A binder for this site on a DUF416 family protein from Flavobacterium must handle a mostly helical surface where glutamates, aspartates and lysines lie among aromatic and aliphatic side chains. Covering the nonpolar patches takes water away from the charged groups beside them, which then need new partners.

Target sequence: MDNECFEFRDEISEKLVDLDDQKKTIFSLLICKRLFPNYVFFSKKYEYGDPSKLETIISTLFRDVLENNKTLKIDNYINIVENITPDTQDYDTILASFALDACTSILSTLYFLKDGDFENLVDVATYARDTVDMFIQERDDLDINDIQMDQLIEEDPFMQRELKRQFEVVDYLTNIKSESLSIIDLSSLRELAKDDIIDISLLRNV

Starting nanobody (VHH): QVQLVESGGGLVQAGGSLRLSCAASGSILYFGTMGWYRQAPGKQRELVAAIFSTGIALYADSVKGRFTLSRDNAKNTVYLQMNSLKPEDTAVYYCNVGSVRGYWGQGTQVTVSS

Backbone model:
């Protein structure tokens, strides 16, 4: 485990801890949303899972958090996601790992909503970083023994974009009032968090 | 390591204007949020304005319409144009990168006399 992963986890954790639960949930769901296309791609290519069920869960969680409503079917949603999460041991492709991160980000969000365990929220941020890390290594065929690998990953535009938008979303949420999110706030958050997390078309042999 | 260099504070009469600037040096790779906070004696530090790498800006209600924040991304520099200054704007103004849990400048005094 490299020092950069621990430093990122500590940095994002320190920023997230001061947000209220609504804002923490919004941060998490914006990540789930940009990871979700990876599940769609995997599900279509390998004829596995049910993207419509995940999409419905994500949309329901967004609606509930924006309306400040408690989600009532959390245990049912957890069961649904678990049943359609791929086992990466069954697949010889990095696409399964991307799909797994999309599913585990939703699961961690659900567990955060269920029991308030803050570490699940920090895990969601880490899954996004891990997906970008894996993408860069695969795109560039990086050698795990290359002493420059961590620097190459850190400097990559995909990694810089992902980390920057995570921190800017948290900074935005920190600086707005909790009692109501305006339509302008939602538009701003969507703009800060736009674009998919990776670009699968840049990968060879997938 | 981020270092912040602030300038532009001072004494001004009510109704006057000041322009603050802050240049960030060092690597701010993924800390894209820049802005200003202020703290008056005996009060908590509060947001004045923040601007994001996208150009989106947030302002405190108390300064909307009077203060304008702008950013030069090539120079990692933010500017706060403060117009129609009031005695209530008297405070130490801190340049900031990365919001409350980010990097802070040393602060520059702004004093608005009545």
């Amino acid at each position: 485990m490299d020092n950069e992963c621990f430093e990122f986890r500590d940095e994002i954790s320190e920023k997230l801890v001061d947000l209220d639960d609504q804002k923490k949930t919004i941060f998490s769901l914006l990540i789930c949303k940009r990871l979700f296309p990876n599940y769609v791609f995997f599900s279509k290519k390998y004829e596995y899972g049910d993207p419509s069920k995940l999409e419905t869960i994500i949309s329901t969680l967004f609606r509930d958090v924006l309306e400040n409503n408690k989600t009532l079917k959390i245990d049912n949603y957890i069961n649904i996601v678990e049943n359609i999460t791929p086992d990466t041991q069954d697949y010889d492709t990095i696409l399964a790992s991307f799909a797994l991160d999309a599913c585990t980000s939703i699961l961690s969000t659900l567990y955060f909503l269920k029991d308030g365990d803050f570490e699940n929220l920090v895990d969601v941020a880490t899954y996004a970083r891990d997906t970008v890390d894996m993408f860069i290594q695969e795109r560039d065929d990086l050698d795990i023994n290359d002493i420059q690998m961590d620097q190459l990953i850190e400097e990559d535009p995909f990694m810089q974009r992902e980390l920057k938008r995570q921190f800017e979303v948290v900074d935005y949420l920190t600086n707005i009032k909790s009692e109501s999110l305006s339509i302008i706030d939602l538009s701003s958050l969507r703009e800060l968090a736009k674009d998919d997390i990776i670009d699968i078309s840049l990968l060879r042999n997938v | 390591q981020v270092q912040l260099v602030e300038s532009g504070g001072g004494l001004v009469q009510a109704g006057g204007s000041l322009r603050l600037s802050c240049a960030a040096s060092g690597s701010i790779l993924y800390f894209g949020t820049m802005g200003w906070y202020r703290q008056a004696p005996g009060k908590q530090r509060e947001l004045v304005a923040a601007i994001f790498s996208t150009g989106i800006a947030l302002y405190a209600d108390s300064v909307k319409g009077r203060f304008t924040l702008s950013r030069d991304n090539a120079k990692n520099t933010v500017y706060l144009q403060m117009n129609s200054l009031k005695p209530e704007d008297t405070a130490v103004y801190y340049c900031n990168v990365g919001s409350v849990r980010g990097y802070w400048g040393q602060g520059t005094q702004v004093t608005v006399s009545s």

Numbering is sequential along each chain and follows no antibody scheme. All structures and effects described here are computed, and none has been confirmed by experiment. Each candidate makes one replacement in the binder and is compared with the best design so far, initially the starting nanobody.

## Candidate 1: F52R

F52R puts arginine in place of a CDR2 phenylalanine that rests against target E168, D171, Y172 and L192. Predicted affinity falls sharply. No reliable binding pose emerges, and the replacement is dropped. Despite the nearby acids, a flexible cation probably cannot substitute for a ring that covers Y172 and L192.

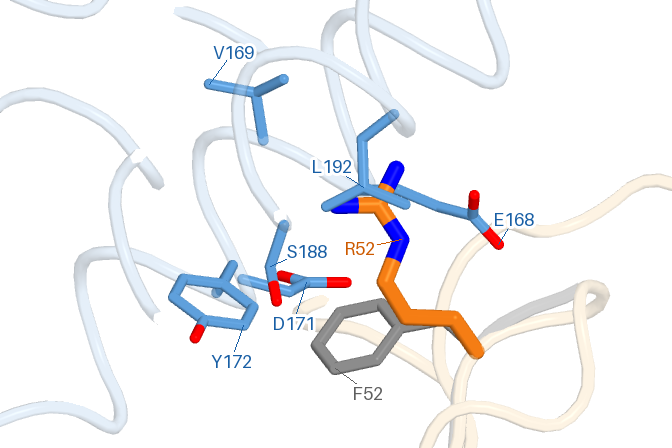
F52R overlaid on the earlier pose near target E168, D171, Y172 and L192, with the old side chain gray, the new one orange and target residues blue. In every panel, a dashed line is a polar contact in that particular model; some don't hold up in repeat predictions, and the text doesn't count them.

## Candidate 2: S53H

Binder S53, in CDR2, hydrogen-bonds to target E168 through both backbone and side chain. With S53H, predicted affinity is much lower, so serine stays. The complex cannot be modelled with confidence. An imidazole ring may be too bulky to reproduce serine's close approach to the carboxylate.

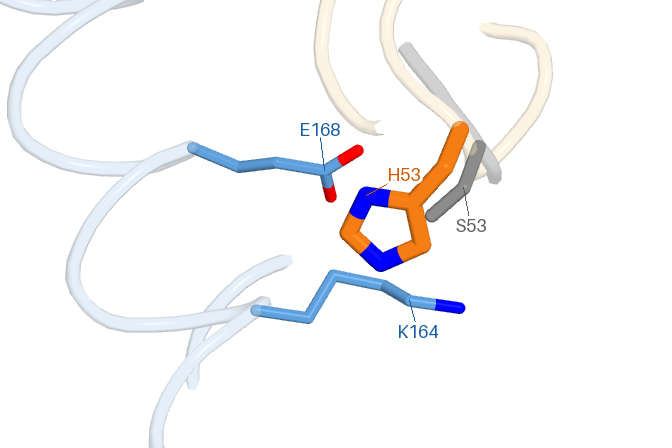
S53H overlaid on the earlier pose, with target K164 and E168.

## Candidate 3: T33R

T33R lengthens a CDR1 residue that lies against target D171 and hydrogen-bonds to it. The predicted effect is strongly negative, and threonine is retained. The binder's placement becomes uncertain. Arginine can pair with aspartate in principle, but it likely overshoots a partner already within threonine's short reach.

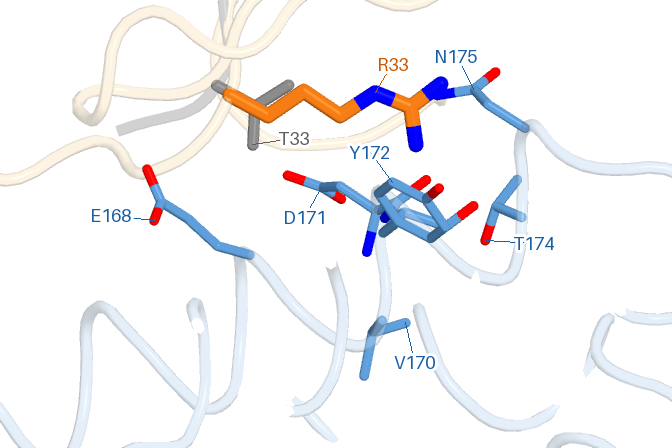
T33R overlaid on the earlier pose, near target E168, D171 and N175.

## Candidate 4: S53G

S53G removes the binder side chain that, along with its backbone, hydrogen-bonds to target E168. Predicted affinity decreases greatly, and the candidate is discarded. Its pose is unreliable. Since glycine adds no bulk, crowding cannot explain both this result and histidine's; the serine hydroxyl itself probably matters.

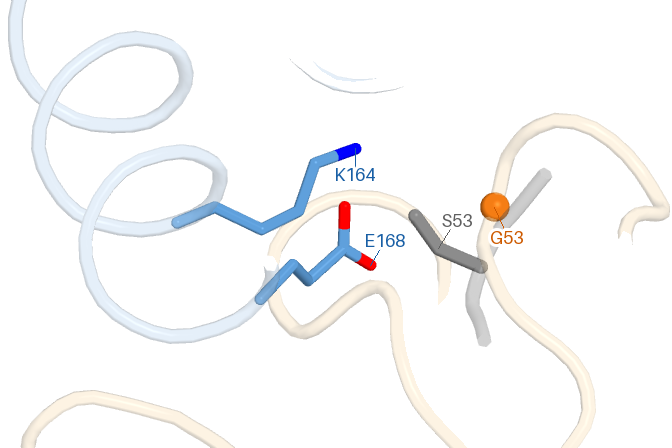
S53G with target K164 and E168.

## Candidate 5: T54V

Binder T54, in CDR2, sits against target L192, and T54V swaps its hydroxyl for a methyl group. Predicted affinity rises, making this the best design so far. V54 only grazes target E191 and L192, so the contacts do not explain the gain. One possibility is that a nonpolar group is easier to shield from water beside leucine.

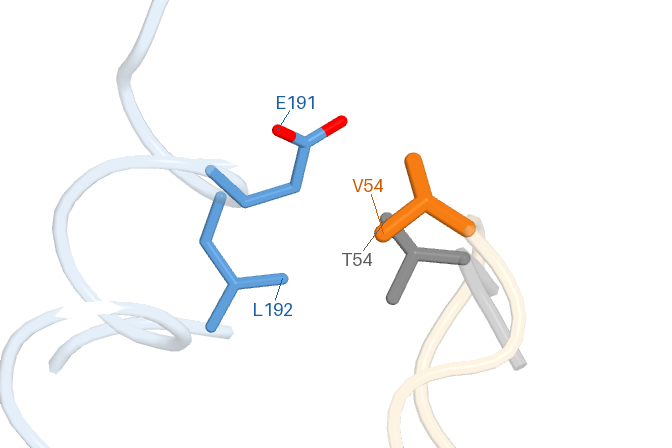
T54V with target E191 and L192.

## Candidate 6: V100W

V100W introduces a large aromatic ring into CDR3, where valine touches target T174. Predicted affinity is lower, and valine stays. W100 lies against target F8 and F167, but binder R101 loses its salt bridge to target D18, its hydrogen bond to the E14 backbone and its contact with K15. The new aromatic packing apparently does not repay the disruption next door.

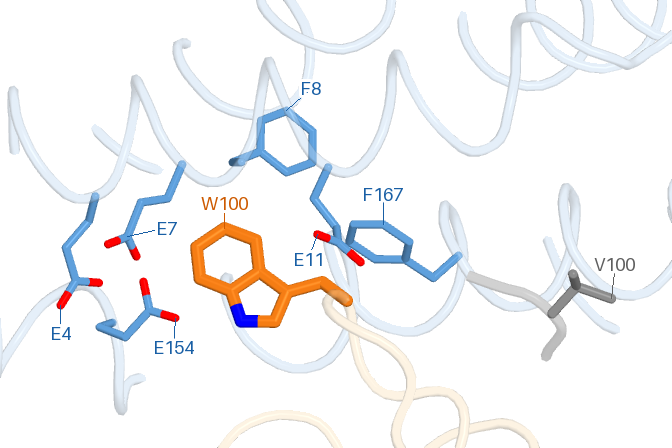
V100W near target F8, E11 and F167, with the old binder overlaid on the new pose.

## Candidate 7: F52K

F52K substitutes lysine for the binder ring that contacts target E168, D171, Y172 and L192. A steep fall in predicted affinity rules it out. As with arginine, no dependable pose is found. Both results suggest that this position needs a broad nonpolar surface more than a charge complementary to the acids.

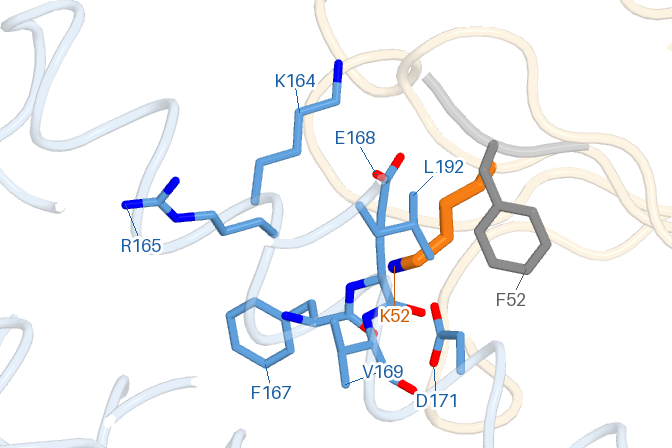
F52K overlaid on the earlier pose, near target E168, D171 and L192.

## Candidate 8: G98I

The backbone of binder G98, in CDR3, hydrogen-bonds to target K15. G98I adds a branched side chain there, and predicted affinity decreases sharply, so glycine remains. The binding geometry is left unresolved. The loop may need glycine's compactness or backbone freedom to approach the lysine.

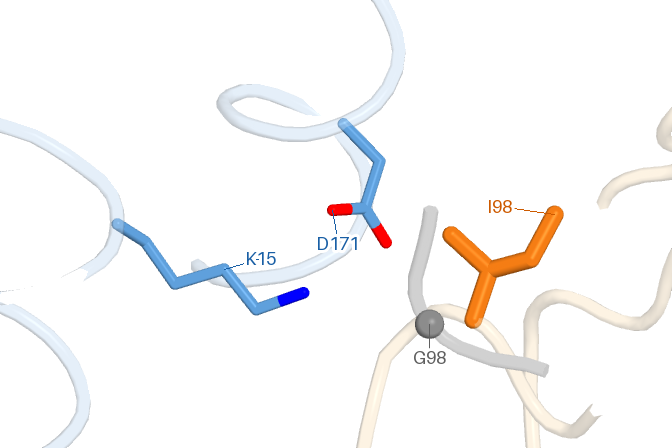
G98I with target K15 and D171.

## Candidate 9: G98S

G98S places a small polar side chain on the same binder residue, whose backbone bonds to target K15. The predicted effect is strongly negative, and the replacement is set aside. S98 hydrogen-bonds to target K15 and D171, and binder R101 gains a salt bridge to target E11. However, binder S99 loses its contact with target D171 and its hydrogen bond to N175, while R101 loses its bond to the E14 backbone. Even a small side chain seems to rearrange CDR3 at a net cost.

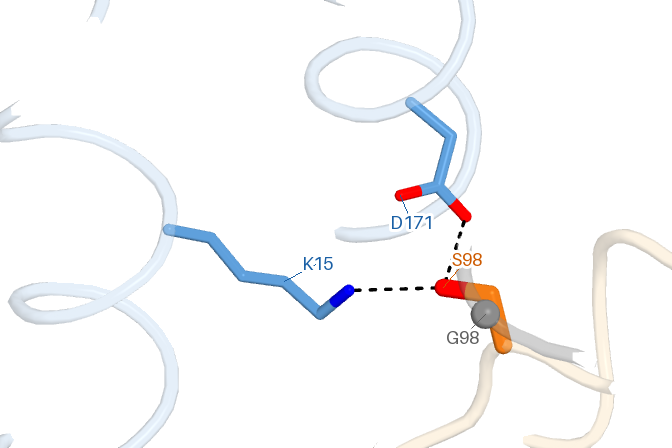
G98S with target K15 and D171.

## Candidate 10: L58R

L58R brings a charge to a CDR2 position that nestles against target Y172, N175 and I176. Predicted affinity is far lower, and leucine is kept. The prediction yields no trustworthy arrangement of the two chains. This largely nonpolar patch probably suits a compact hydrocarbon better than a long, charged side chain.

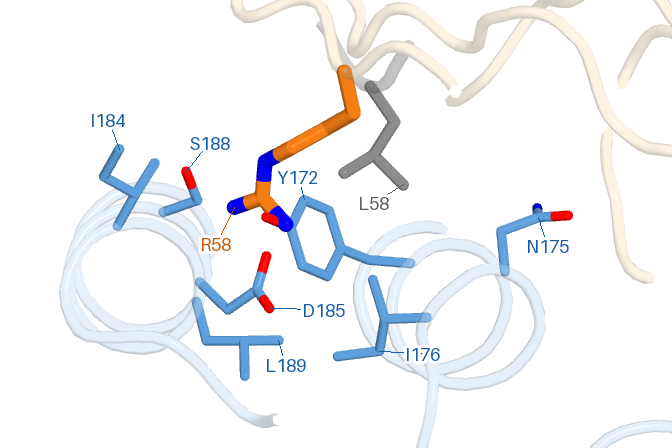
L58R overlaid on the earlier pose, near target Y172, N175, I176 and D185.

## Candidate 11: V54H

V54H enlarges the binder valine that lightly brushes target E191 and L192. Predicted affinity falls steeply, so V54 stays. No pose is well supported. Valine's slight contacts say little about why, but histidine may be too large or too polar for a place that accepts threonine and valine.

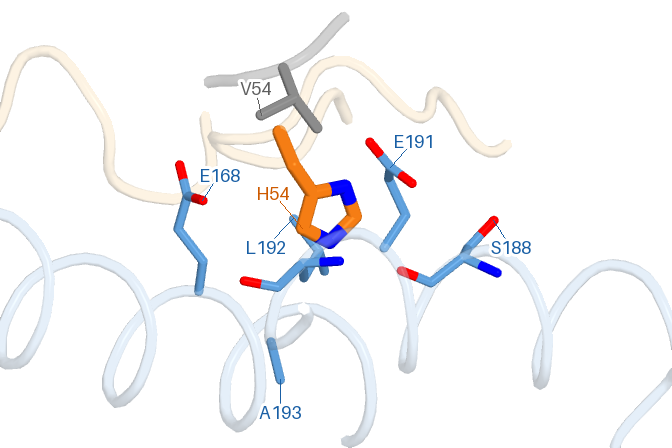
V54H overlaid on the earlier pose, near target E168, E191 and L192.

## Candidate 12: G32S

G32S adds a hydroxyl-bearing side chain to CDR1, where glycine only skims target K164 and E168. Predicted affinity increases, and this candidate, which also carries T54V, becomes the best design so far. S32 hydrogen-bonds to target E168, the same glutamate that binder S53 engages. The gain likely comes from giving that carboxylate another donor with little added bulk.

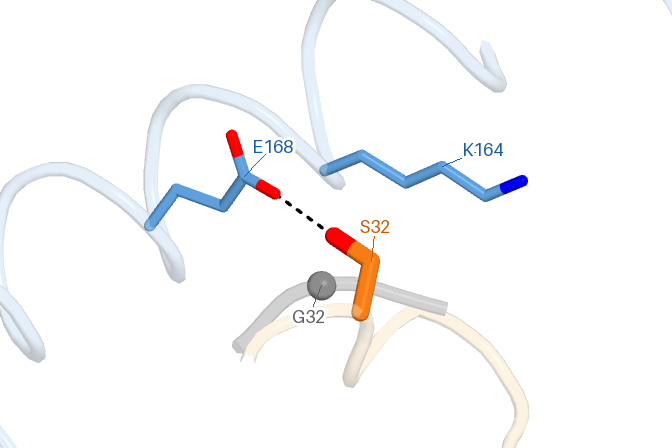
G32S with target K164 and E168.

## Candidate 13: S53N

S53N offers an amide in place of the binder serine that hydrogen-bonds to target E168. The predicted effect is large and negative, and serine is retained. The pose shifts, and N53 has no consistent target partner. Binder I56 also loses contact with target Y172, and binder L58 with target N175. Hydrogen-bonding capacity alone appears insufficient without serine's length and geometry.

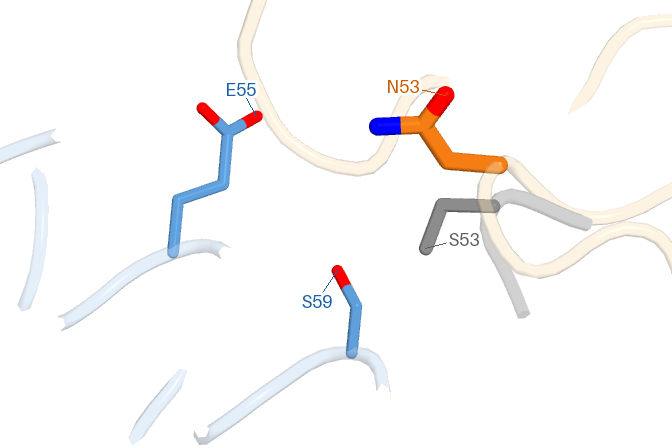
S53N with target E55 and S59, the old binder overlaid on the new pose.

## Candidate 14: S53D

S53D puts a carboxylate where binder S53 hydrogen-bonds to target E168. Predicted affinity decreases greatly, and the candidate is rejected. The binder cannot be placed reliably. Aspartate may repel the glutamate, but the losses with histidine, glycine and asparagine point to a shared cause, the absence of a short hydroxyl donor.

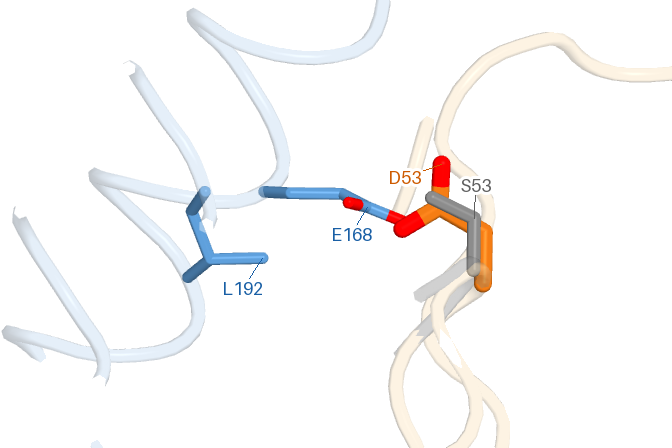
S53D overlaid on the earlier pose, with target E168 and L192.

## Candidate 15: L58Y

L58Y exchanges the binder leucine lying against target Y172, N175 and I176 for an aromatic residue. Predicted affinity is much lower, leaving leucine in place. The modelled pose is too uncertain to interpret. Tyrosine and arginine are both longer and more polar than leucine, so this patch likely selects for size as well as nonpolar character.

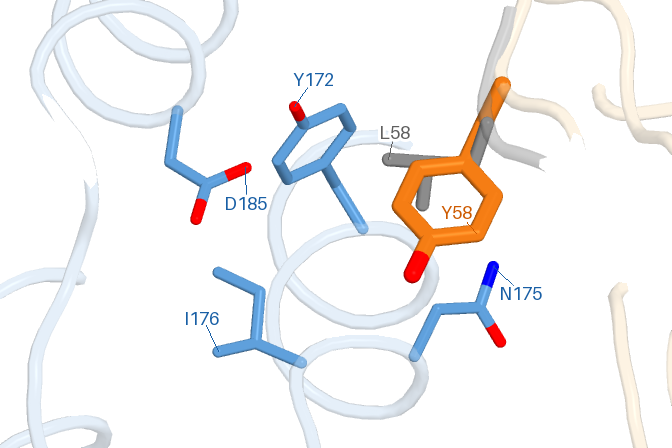
L58Y with target Y172, N175, I176 and D185.

## What the target favors

The best design overall is G32S+T54V. Its predicted affinity is much higher than that of the starting nanobody, and its interface is modelled with confidence.

Final sequence: QVQLVESGGGLVQAGGSLRLSCAASGSILYFSTMGWYRQAPGKQRELVAAIFSVGIALYADSVKGRFTLSRDNAKNTVYLQMNSLKPEDTAVYYCNVGSVRGYWGQGTQVTVSS

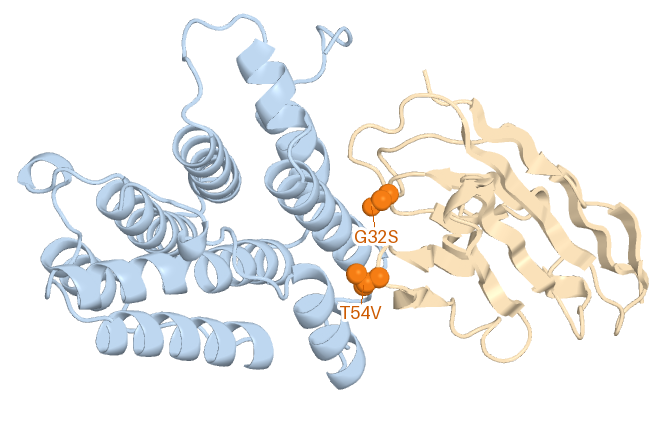
The final complex, with the target pale blue, the binder pale orange and the side chains that differ from the start shown as orange spheres.

The predictions favor short, neutral hydrogen-bond donors against the target's acids: binder S32 and S53 at E168, and binder T33 at D171. Beside these, they favor an aromatic ring at binder position 52 over target Y172 and L192, leucine at 58 against target Y172 and I176, and a small nonpolar valine at 54. In CDR3, glycine at 98 and valine at 100 appear to preserve the arrangement in which binder S99 reaches target N175 and binder R101 pairs with target D18.

Other modelled contacts remain untested. Binder Y30 and F31 cover target F167, binder I56 lies against target L192, and the framework residues Y37 and L47 meet target N175.

The predictions argue against adding long cations at binder positions 33, 52 or 58 merely because the site is acidic. They also disfavor altering S53, enlarging positions 54, 58 or 98, and gaining new CDR3 contacts at the expense of those that S99 and R101 already make.